Q: What are the two sequences?

A: The target is the FAD-binding PCMH-type domain of UDP-N-acetylenolpyruvoylglucosamine reductase from Buchnera aphidicola subsp. Baizongia pistaciae: INVFAKKIIIVKTIKTLIKTWKKCNQENLPFLLLGKGSNVLFTKNYNGFVVVNRISGITIHEQKDYWLLHVKGGTKWNNLVKYTIQKKIYGLENLALIPGTVGAAPIQNIGAYGVEFKDVCQYVDVLYLNNSKIVRINSNNCLFGYRDSIFKKKHNPNSIILSVGIKLPKT

Q: And the starting binder is this 117-residue nanobody: QLQLVESGGGLVQAGGSLRLSCTASGSMENYGWFRQGPGKEREFVASIDRSGDDSYYVDSVKGRFTISRDNAKNTLYLQMNSLKSEDTAVYYCASATIVRGVYTIHWGKGTRVTVSS

Predicted complex (target, then binder):
């Protein structure tokens, strides 16, 4: 028996994610959520559902003095950075090297070269799978610190970062 | 402790070409080139993912610079063509790794590129 899971399921919608979680829960099987699936170390066999979050997308809301980006958590971080550079929306370039998804970025308050996720974060949307509720948490309440956040400190295996709001200056 | 060593910098005439290399002491996830010109803040130049298939550039170098990698040699390259005086800078290789769940950003010490008119 290998080190990897028996079932890997890619979800592209919230509806499918909730359905998959409910099935896992009904079968009393472990549920593990991955962003892109890279950089995850499996040290033993996983007899459950490994779900890859591909609920992705970038929506730009132009404001008077800034850009507000609503970014779904399954979006690759580097795709976001590439997209903003191509749109001449600056502020994320120094985070260009960070692997993983946008949904992973708040957990450790990713940072590089004098820029951290908290510097550009306006809010984080969390889906709680137990009741299917989505809660928007303002950046102030995420308790971002050095490689830390409320999402790391109060880990909830039945929650997922669904989307983030990113505020970037115009100029 | 991951180490990045740049090489290939030097003096080149405007319009000329130069190839930078960056050798890492271990395998890397994403690589990038940054640069710092005289009296300027450090700026992003180019990035490439683990597979080598997804790369992107700052507008000022797009179409002139090409980033690539050789994963067997743990080496990153920056091919710089049609060089301009504003490309004069110290060029830094950088990468992020995940060790025991912690992101760590590694810098090289830089290689100087001077473009003469």
């Amino acid at each position: 028996i290998n080190v990897f899971a028996k079932k890997i399921i890619i979800v592209k919608t919230i509806k499918t994610l909730i359905k998959t979680w409910k099935k896992c829960n009904q079968e009393n099987l472990p549920f593990l959520l991955l962003g892109k699936g890279s950089n995850v170390l499996f040290t033993k066999n996983y007899n459950g559902f490994v779900v890859v979050n591909r609920i992705s997308g970038i929506t730009i809301h132009e404001q008077k003095d800034y850009w507000l980006l609503h970014v779904k958590g399954g979006t690759k971080w580097n795709n976001l950075v590439k997209y903003t550079i191509q749109k001449k929306i600056y502020g994320l370039e120094n985070l260009a090297l960070i692997p993983g998804t946008v949904g992973a970025a708040p957990i450790q308050n990713i940072g590089a070269y004098g820029v951290e996720f908290k510097d550009v974060c306006q809010y984080v949307d969390v889906l709680y799978l137990n009741n299917s509720k989505i809660v928007r948490i303002n950046s102030n309440n995420c308790l971002f610190g050095y490689r830390d956040s409320i999402f790391k400190k109060k880990h909830n295996p039945n929650s997922i970062i669904l989307s983030v709001g990113i505020k970037l200056p115009k100029t | 402790q991951l180490q990045l060593v740049e090489s290939g910098g030097g003096l080149v005439q405007a319009g000329g070409s130069l190839r930078l290399s960056c050798t890492a002491s271990g395998s890397m996830e994403n690589y990038g080139w940054f640069r710092q010109g005289p009296g300027k803040e450090r700026e992003f130049v180019a990035s490439i993912d683990r597979s080598g298939d997804d790369s992107y550039y700052v507008d000022s170098v797009k179409g002139r610079f090409t980033i690539s990698r050789d994963n067997a040699k743990n080496t990153l390259y920056l091919q710089m063509n049609s060089l301009k005086s504003e490309d004069t800078a110290v060029y830094y290789c950088a990468s992020a790794t995940i060790v025991r769940g912690v992101y760590t950003i590694h810098w090289g010490k830089g290689t100087r590129v001077t473009v003469s008119s």

Where does it sit?

A: It covers target loops bearing Leu97, Ile98, Pro99 and Gln108 through Tyr113, plus a helix bearing Lys82 and Ile85. Numbering is sequential along each chain, with no antibody scheme. Every structure and binding outcome here comes from computation rather than experiment.

Q: The binder's Tyr56 rests against target Lys82 and Ile85 and hydrogen-bonds to the backbone of target Ala96. What does Y56G do?

A: The mutant is predicted to bind worse than the start. It has no reliable pose, but glycine probably leaves bare the helix surface that the ring covers.

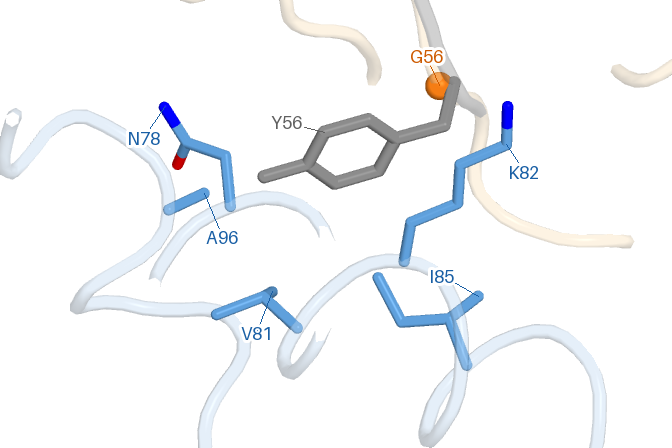
Y56G laid onto the earlier pose, with the old side chain gray, the new residue orange, and target Asn78, Val81, Lys82, Ile85 and Ala96 blue. Each close-up shows one of several predicted models, with close polar atoms joined by dashes; the discussion ignores those that don't recur across predictions.

Q: The binder's Asn30 touches target Leu97 and hydrogen-bonds to its backbone. How about N30W?

A: Predicted affinity falls. The binder's placement is uncertain, though tryptophan may be too bulky to take over from a small amide beside the target backbone.

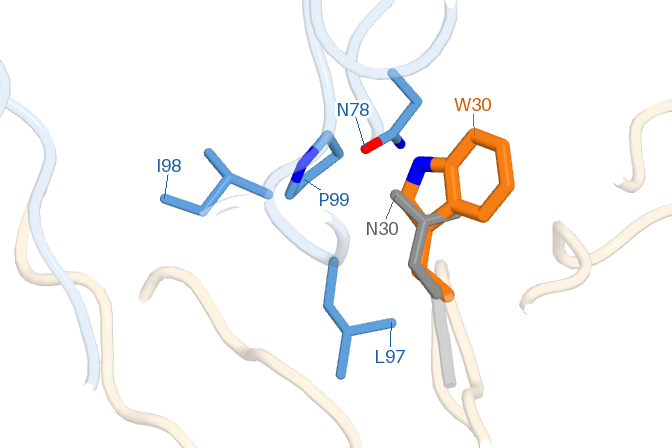
N30W with target Asn78, Leu97, Ile98 and Pro99.

Q: Y103R replaces a binder tyrosine lying against target Ile98, Pro99 and Ile110. What happens?

A: This swap is predicted to destabilize the complex. No trustworthy pose emerges, but a charged group plausibly suits that nonpolar patch poorly.

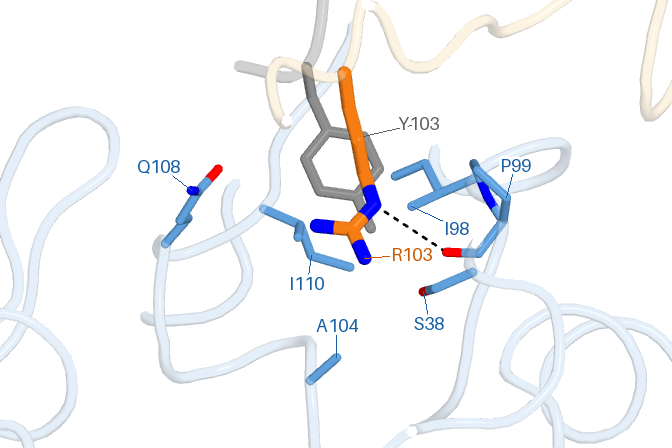
Y103R with target residues including Ile98, Pro99 and Ile110.

Q: The binder's Tyr31 and Ser95 only graze target Leu97. What about Y31E with S95D?

A: The pair is a predicted loss, with no dependable pose. Acids near a leucine may be costly, but neither swap can be blamed individually.

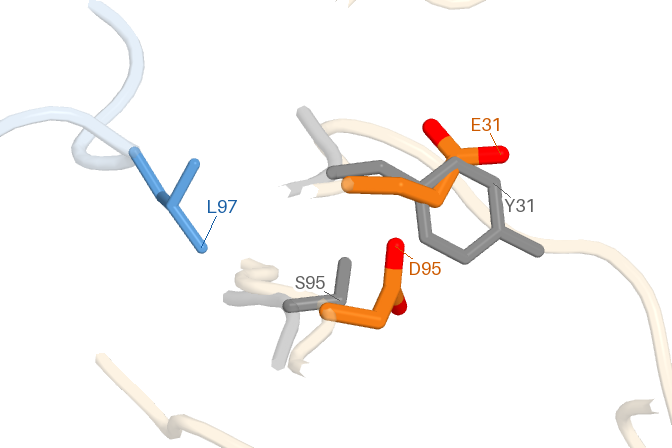
Y31E and S95D with target Leu97.

Q: The backbone of the binder's Gly101 hydrogen-bonds to target Gln108. And G101Q?

A: Predicted affinity is about level, so the start remains the current lead. Glutamine keeps the same bond, presumably because it needs only the binder's backbone.

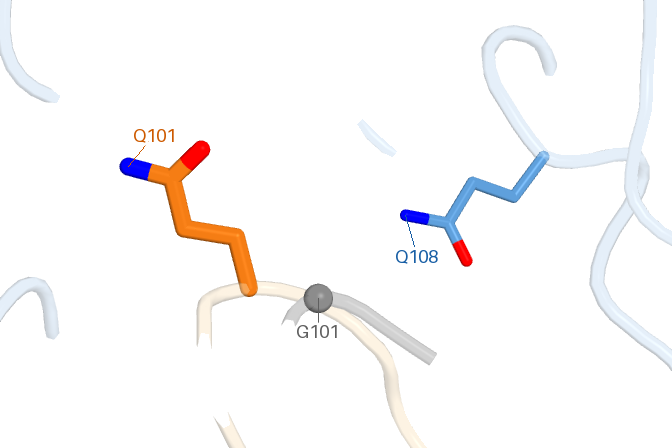
G101Q with target Gln108.

Q: What does S95Y do to the binder, given that serine's faint contact with target Leu97?

A: The mutant is less likely to bind, by the model. Its contacts are unresolved, though there may be too little room for a ring.

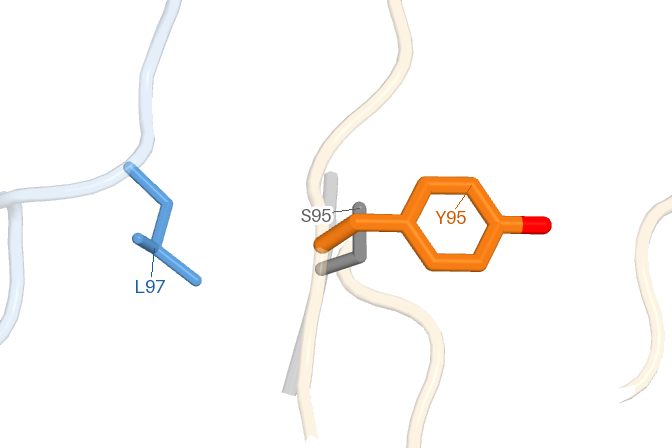
S95Y with target Leu97.

Q: The binder's Gly32 brushes target Leu97, while its Gly101 bonds to target Gln108. How does G32F with G101Y fare?

A: It is predicted to bind worse and cannot be placed with confidence. Replacing glycines with rings could cause crowding or backbone strain at either position.

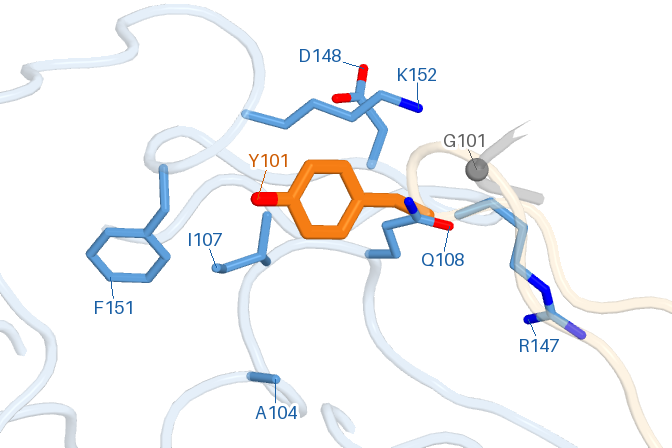
G101Y laid onto the earlier pose, with target residues including Gln108, Arg147 and Lys152.

Q: The binder's Val102 sits at the fringe of target Gln108. What comes of V102E?

A: It brings a predicted gain, and this mutant becomes the current lead. Glutamate also only skims Gln108, so its contacts don't explain the result.

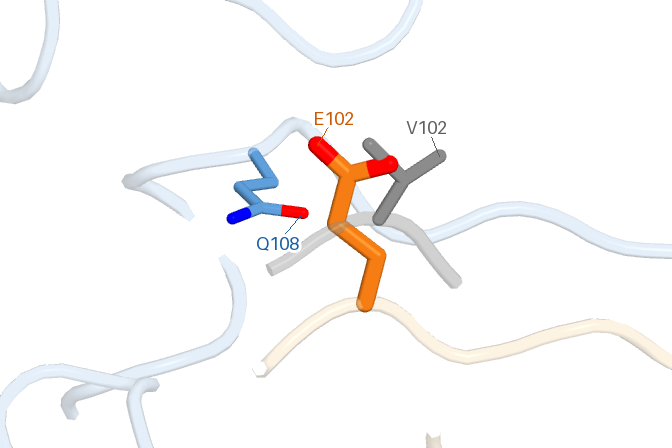
V102E with target Gln108.

Q: In that lead, the binder's Ser95 still hardly meets target Leu97. What about S95P?

A: Predicted affinity falls sharply, leaving no reliable pose. Proline may distort the binder's strand. Since tyrosine also loses here, serine's small size and ordinary backbone may support the local fold.

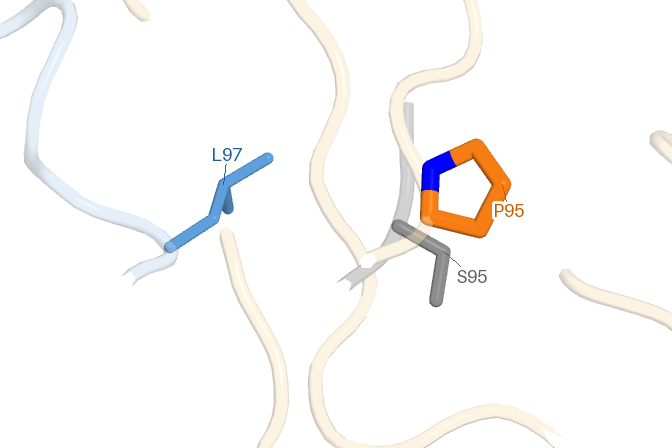
S95P with target Leu97.

Q: The binder's Tyr103 now touches target Ile98, Pro99, Ile110 and Arg147, and hydrogen-bonds to the Gly111 backbone. What does Y103F do?

A: The model makes it less likely to bind. Phenylalanine retains the nonpolar contacts but loses the Gly111 bond and trades packing against Arg147 for a backbone hydrogen bond. The binder's Tyr56 also gains a hydrogen bond to target Asn78. The missing hydroxyl may matter for seating a ring here.

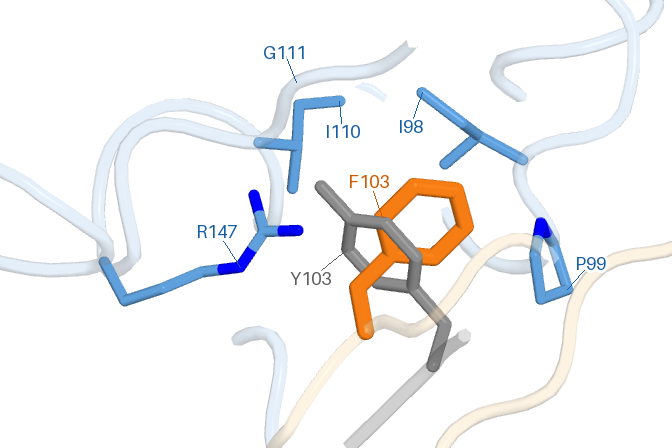
Y103F with target Ile98, Pro99, Ile110, Gly111 and Arg147.

Q: The binder's Asp54 forms a salt bridge with target Lys82, and its Ala94 grazes target Leu97. And D54R with A94R?

A: That is a large predicted loss, without a credible pose. Arg54 could repel the lysine, and Arg94 could crowd its surroundings, but their effects can't be separated.

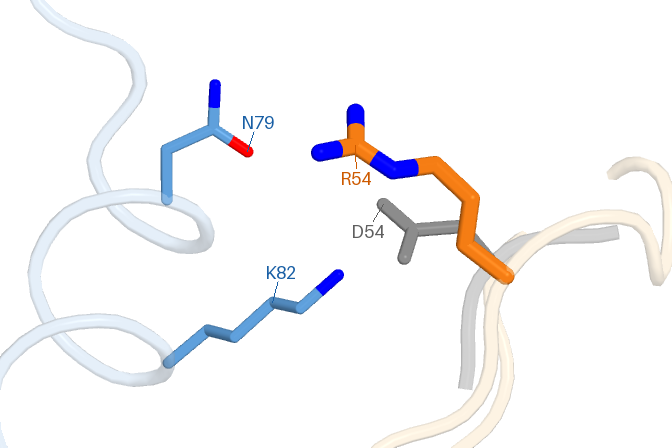
D54R laid onto the earlier pose, with target Asn79 and Lys82.

Q: The binder's Tyr56 lies against target Lys82 and Ile85, while the binder's Ala96 just reaches target Leu97 and Pro99. What about Y56F with A96S?

A: Together they are predicted to stabilize the complex, and both join Glu102 in the current lead. Phe56 nestles among target Asn78, Val81, Lys82, Ile85 and Ala96, and Ser96 hydrogen-bonds to the backbone of target Leu97. Broader packing, the new bond or both could be responsible.

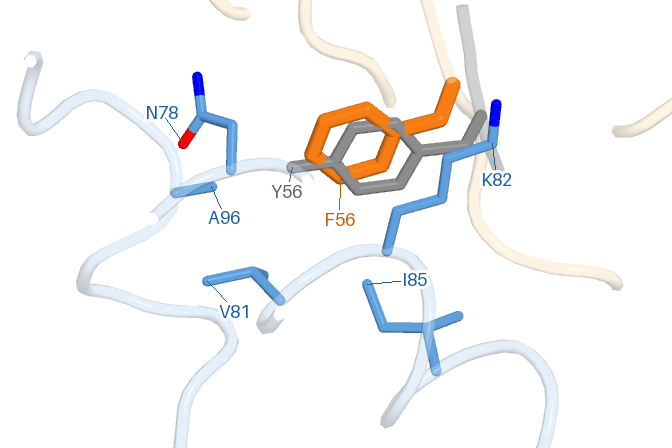
Y56F with target Asn78, Val81, Lys82, Ile85 and Ala96.

Q: The binder's Tyr103 still meets target Ile98, Pro99, Ile110, Gly111 and Arg147. How does Y103I compare?

A: It is predicted to bind about as well, and the current lead keeps tyrosine. Isoleucine touches only Ile98 and Pro99, but the binder's Ser96 and Ile105 pick up target Leu97 and Ala112, respectively, which may compensate. The Gly111 bond therefore seems dispensable in this setting.

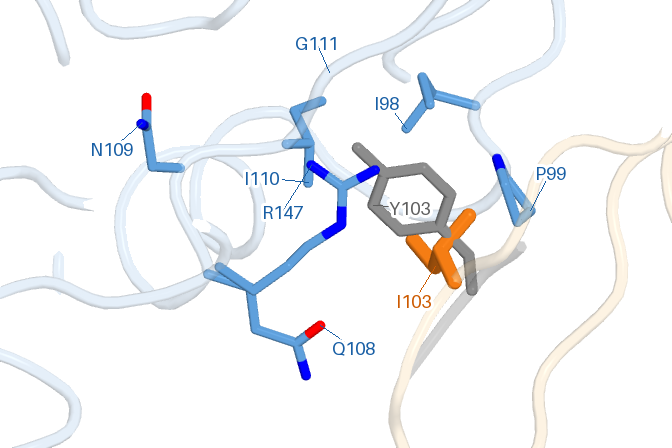
Y103I with target residues including Ile98, Pro99, Ile110, Gly111 and Arg147.

Q: In the current lead, Glu102 has a salt bridge to target Lys152. What follows from E102Y?

A: Little changes in predicted affinity, so glutamate stays. Tyrosine leans on target Gln108, perhaps offsetting the lost bridge.

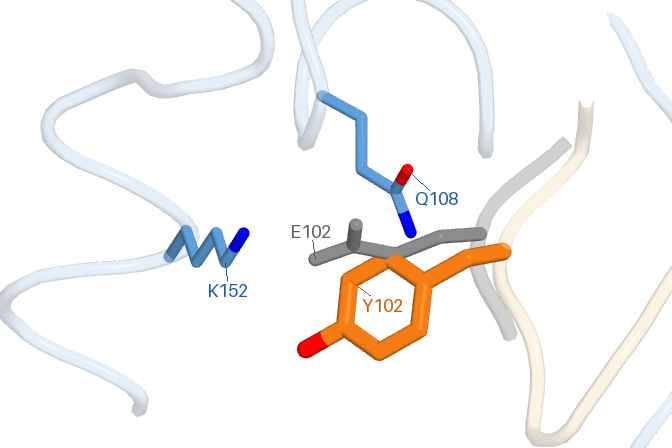
E102Y with target Gln108 and Lys152.

Q: F56Q replaces the binder's ring among target Asn78, Val81, Lys82, Ile85 and Ala96. What is the result?

A: The mutant is predicted to bind far worse, and its pose is uncertain. A flexible, polar amide probably cannot cover this largely nonpolar surface. As with glycine, removing the ring appears costly.

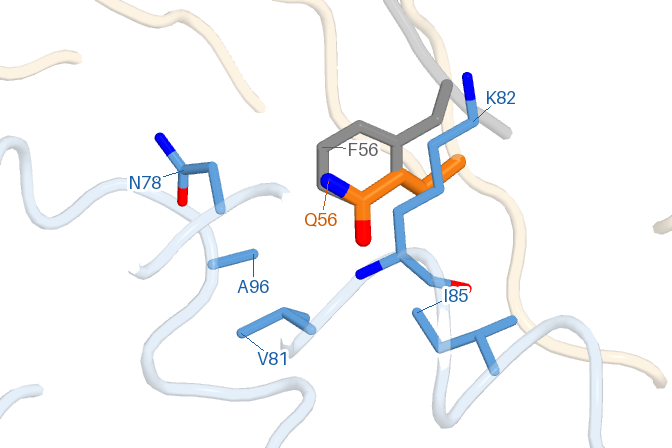
F56Q with target Asn78, Val81, Lys82, Ile85 and Ala96.

Q: The binder's Ser55 makes only glancing contact with target Lys82. And S55Y?

A: The swap is predicted to be roughly neutral and isn't kept. Tyrosine scarcely reaches Lys82 either, suggesting that its extra bulk lies outside the interface.

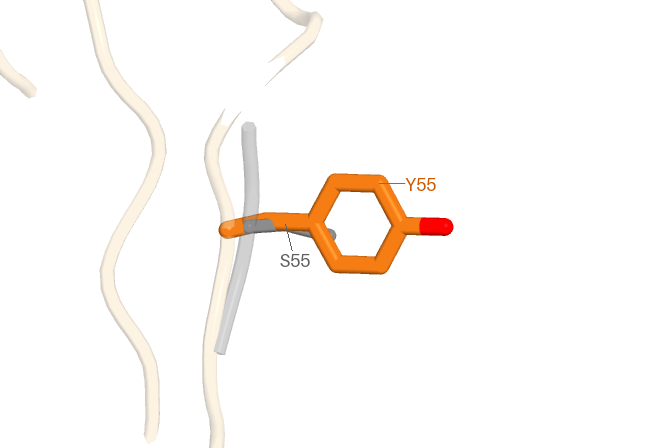
S55Y, with no target residue near enough to draw.

Q: The binder's Ile105 rests on target Leu97 in the current lead. What does I105W do?

A: Predicted affinity rises sharply, making this the current lead. Tryptophan spans target Leu97, Ile98 and Ala112 and hydrogen-bonds to the Gly111 backbone. Its broad ring and NH donor likely suit a nonpolar patch edged by exposed backbone.

Other contacts shift too. The binder's Arg42 and Phe44 gain backbone hydrogen bonds to target Asn94, and its Ser47 bonds to target Asn78. Meanwhile, its Asn30 and Ser96 lose their bonds to the backbone of target Leu97, and its Tyr103 leaves target Ile98.

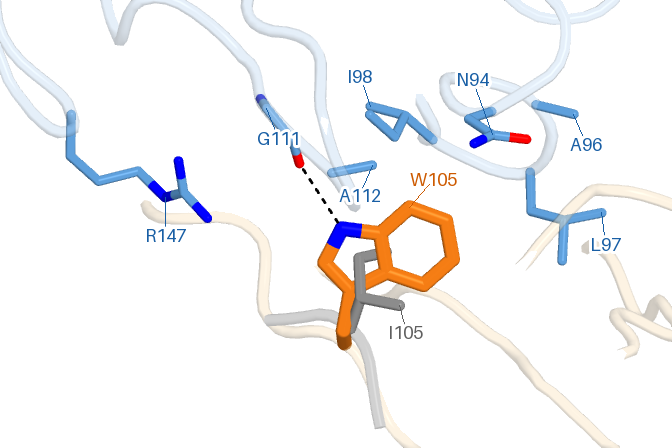
I105W with target residues including Leu97, Ile98, Gly111 and Ala112.

Q: Which design comes out best overall?

A: The one carrying Y56F, A96S, V102E and I105W, which has a confidently modelled interface and is predicted to bind far better than the start: QLQLVESGGGLVQAGGSLRLSCTASGSMENYGWFRQGPGKEREFVASIDRSGDDSFYVDSVKGRFTISRDNAKNTLYLQMNSLKSEDTAVYYCASSTIVRGEYTWHWGKGTRVTVSS

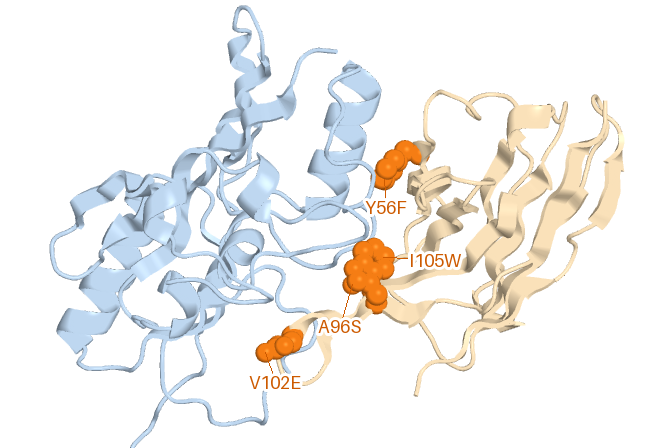
The final complex, with the target pale blue, the binder pale orange and side chains that differ from the start as orange spheres.

Q: What does this target want from a binder?

A: The predictions favor aromatic side chains on its nonpolar patches: phenylalanine at binder position 56, against the helix around Val81 and Ile85, and tryptophan at 105, against Leu97, Ile98 and Ala112. At binder position 103, tyrosine fares better than phenylalanine or arginine, while isoleucine roughly matches it. The binder's Phe34, Phe44 and Trp107 add packing, though no mutant tests them.

Around that core, the binder's acidic Asp54, Asp59 and Glu102 pair with target Lys82, Lys88 and Lys152, although tyrosine serves about equally at 102. Serine at binder position 96 has support only alongside Phe56.

The predictions disfavor removing the binder's ring at 56, placing tryptophan at 30, or putting tyrosine or proline at 95. Paired swaps also suggest caution with acids at 31 and 95, rings at 32 and 101, and arginines at 54 and 94.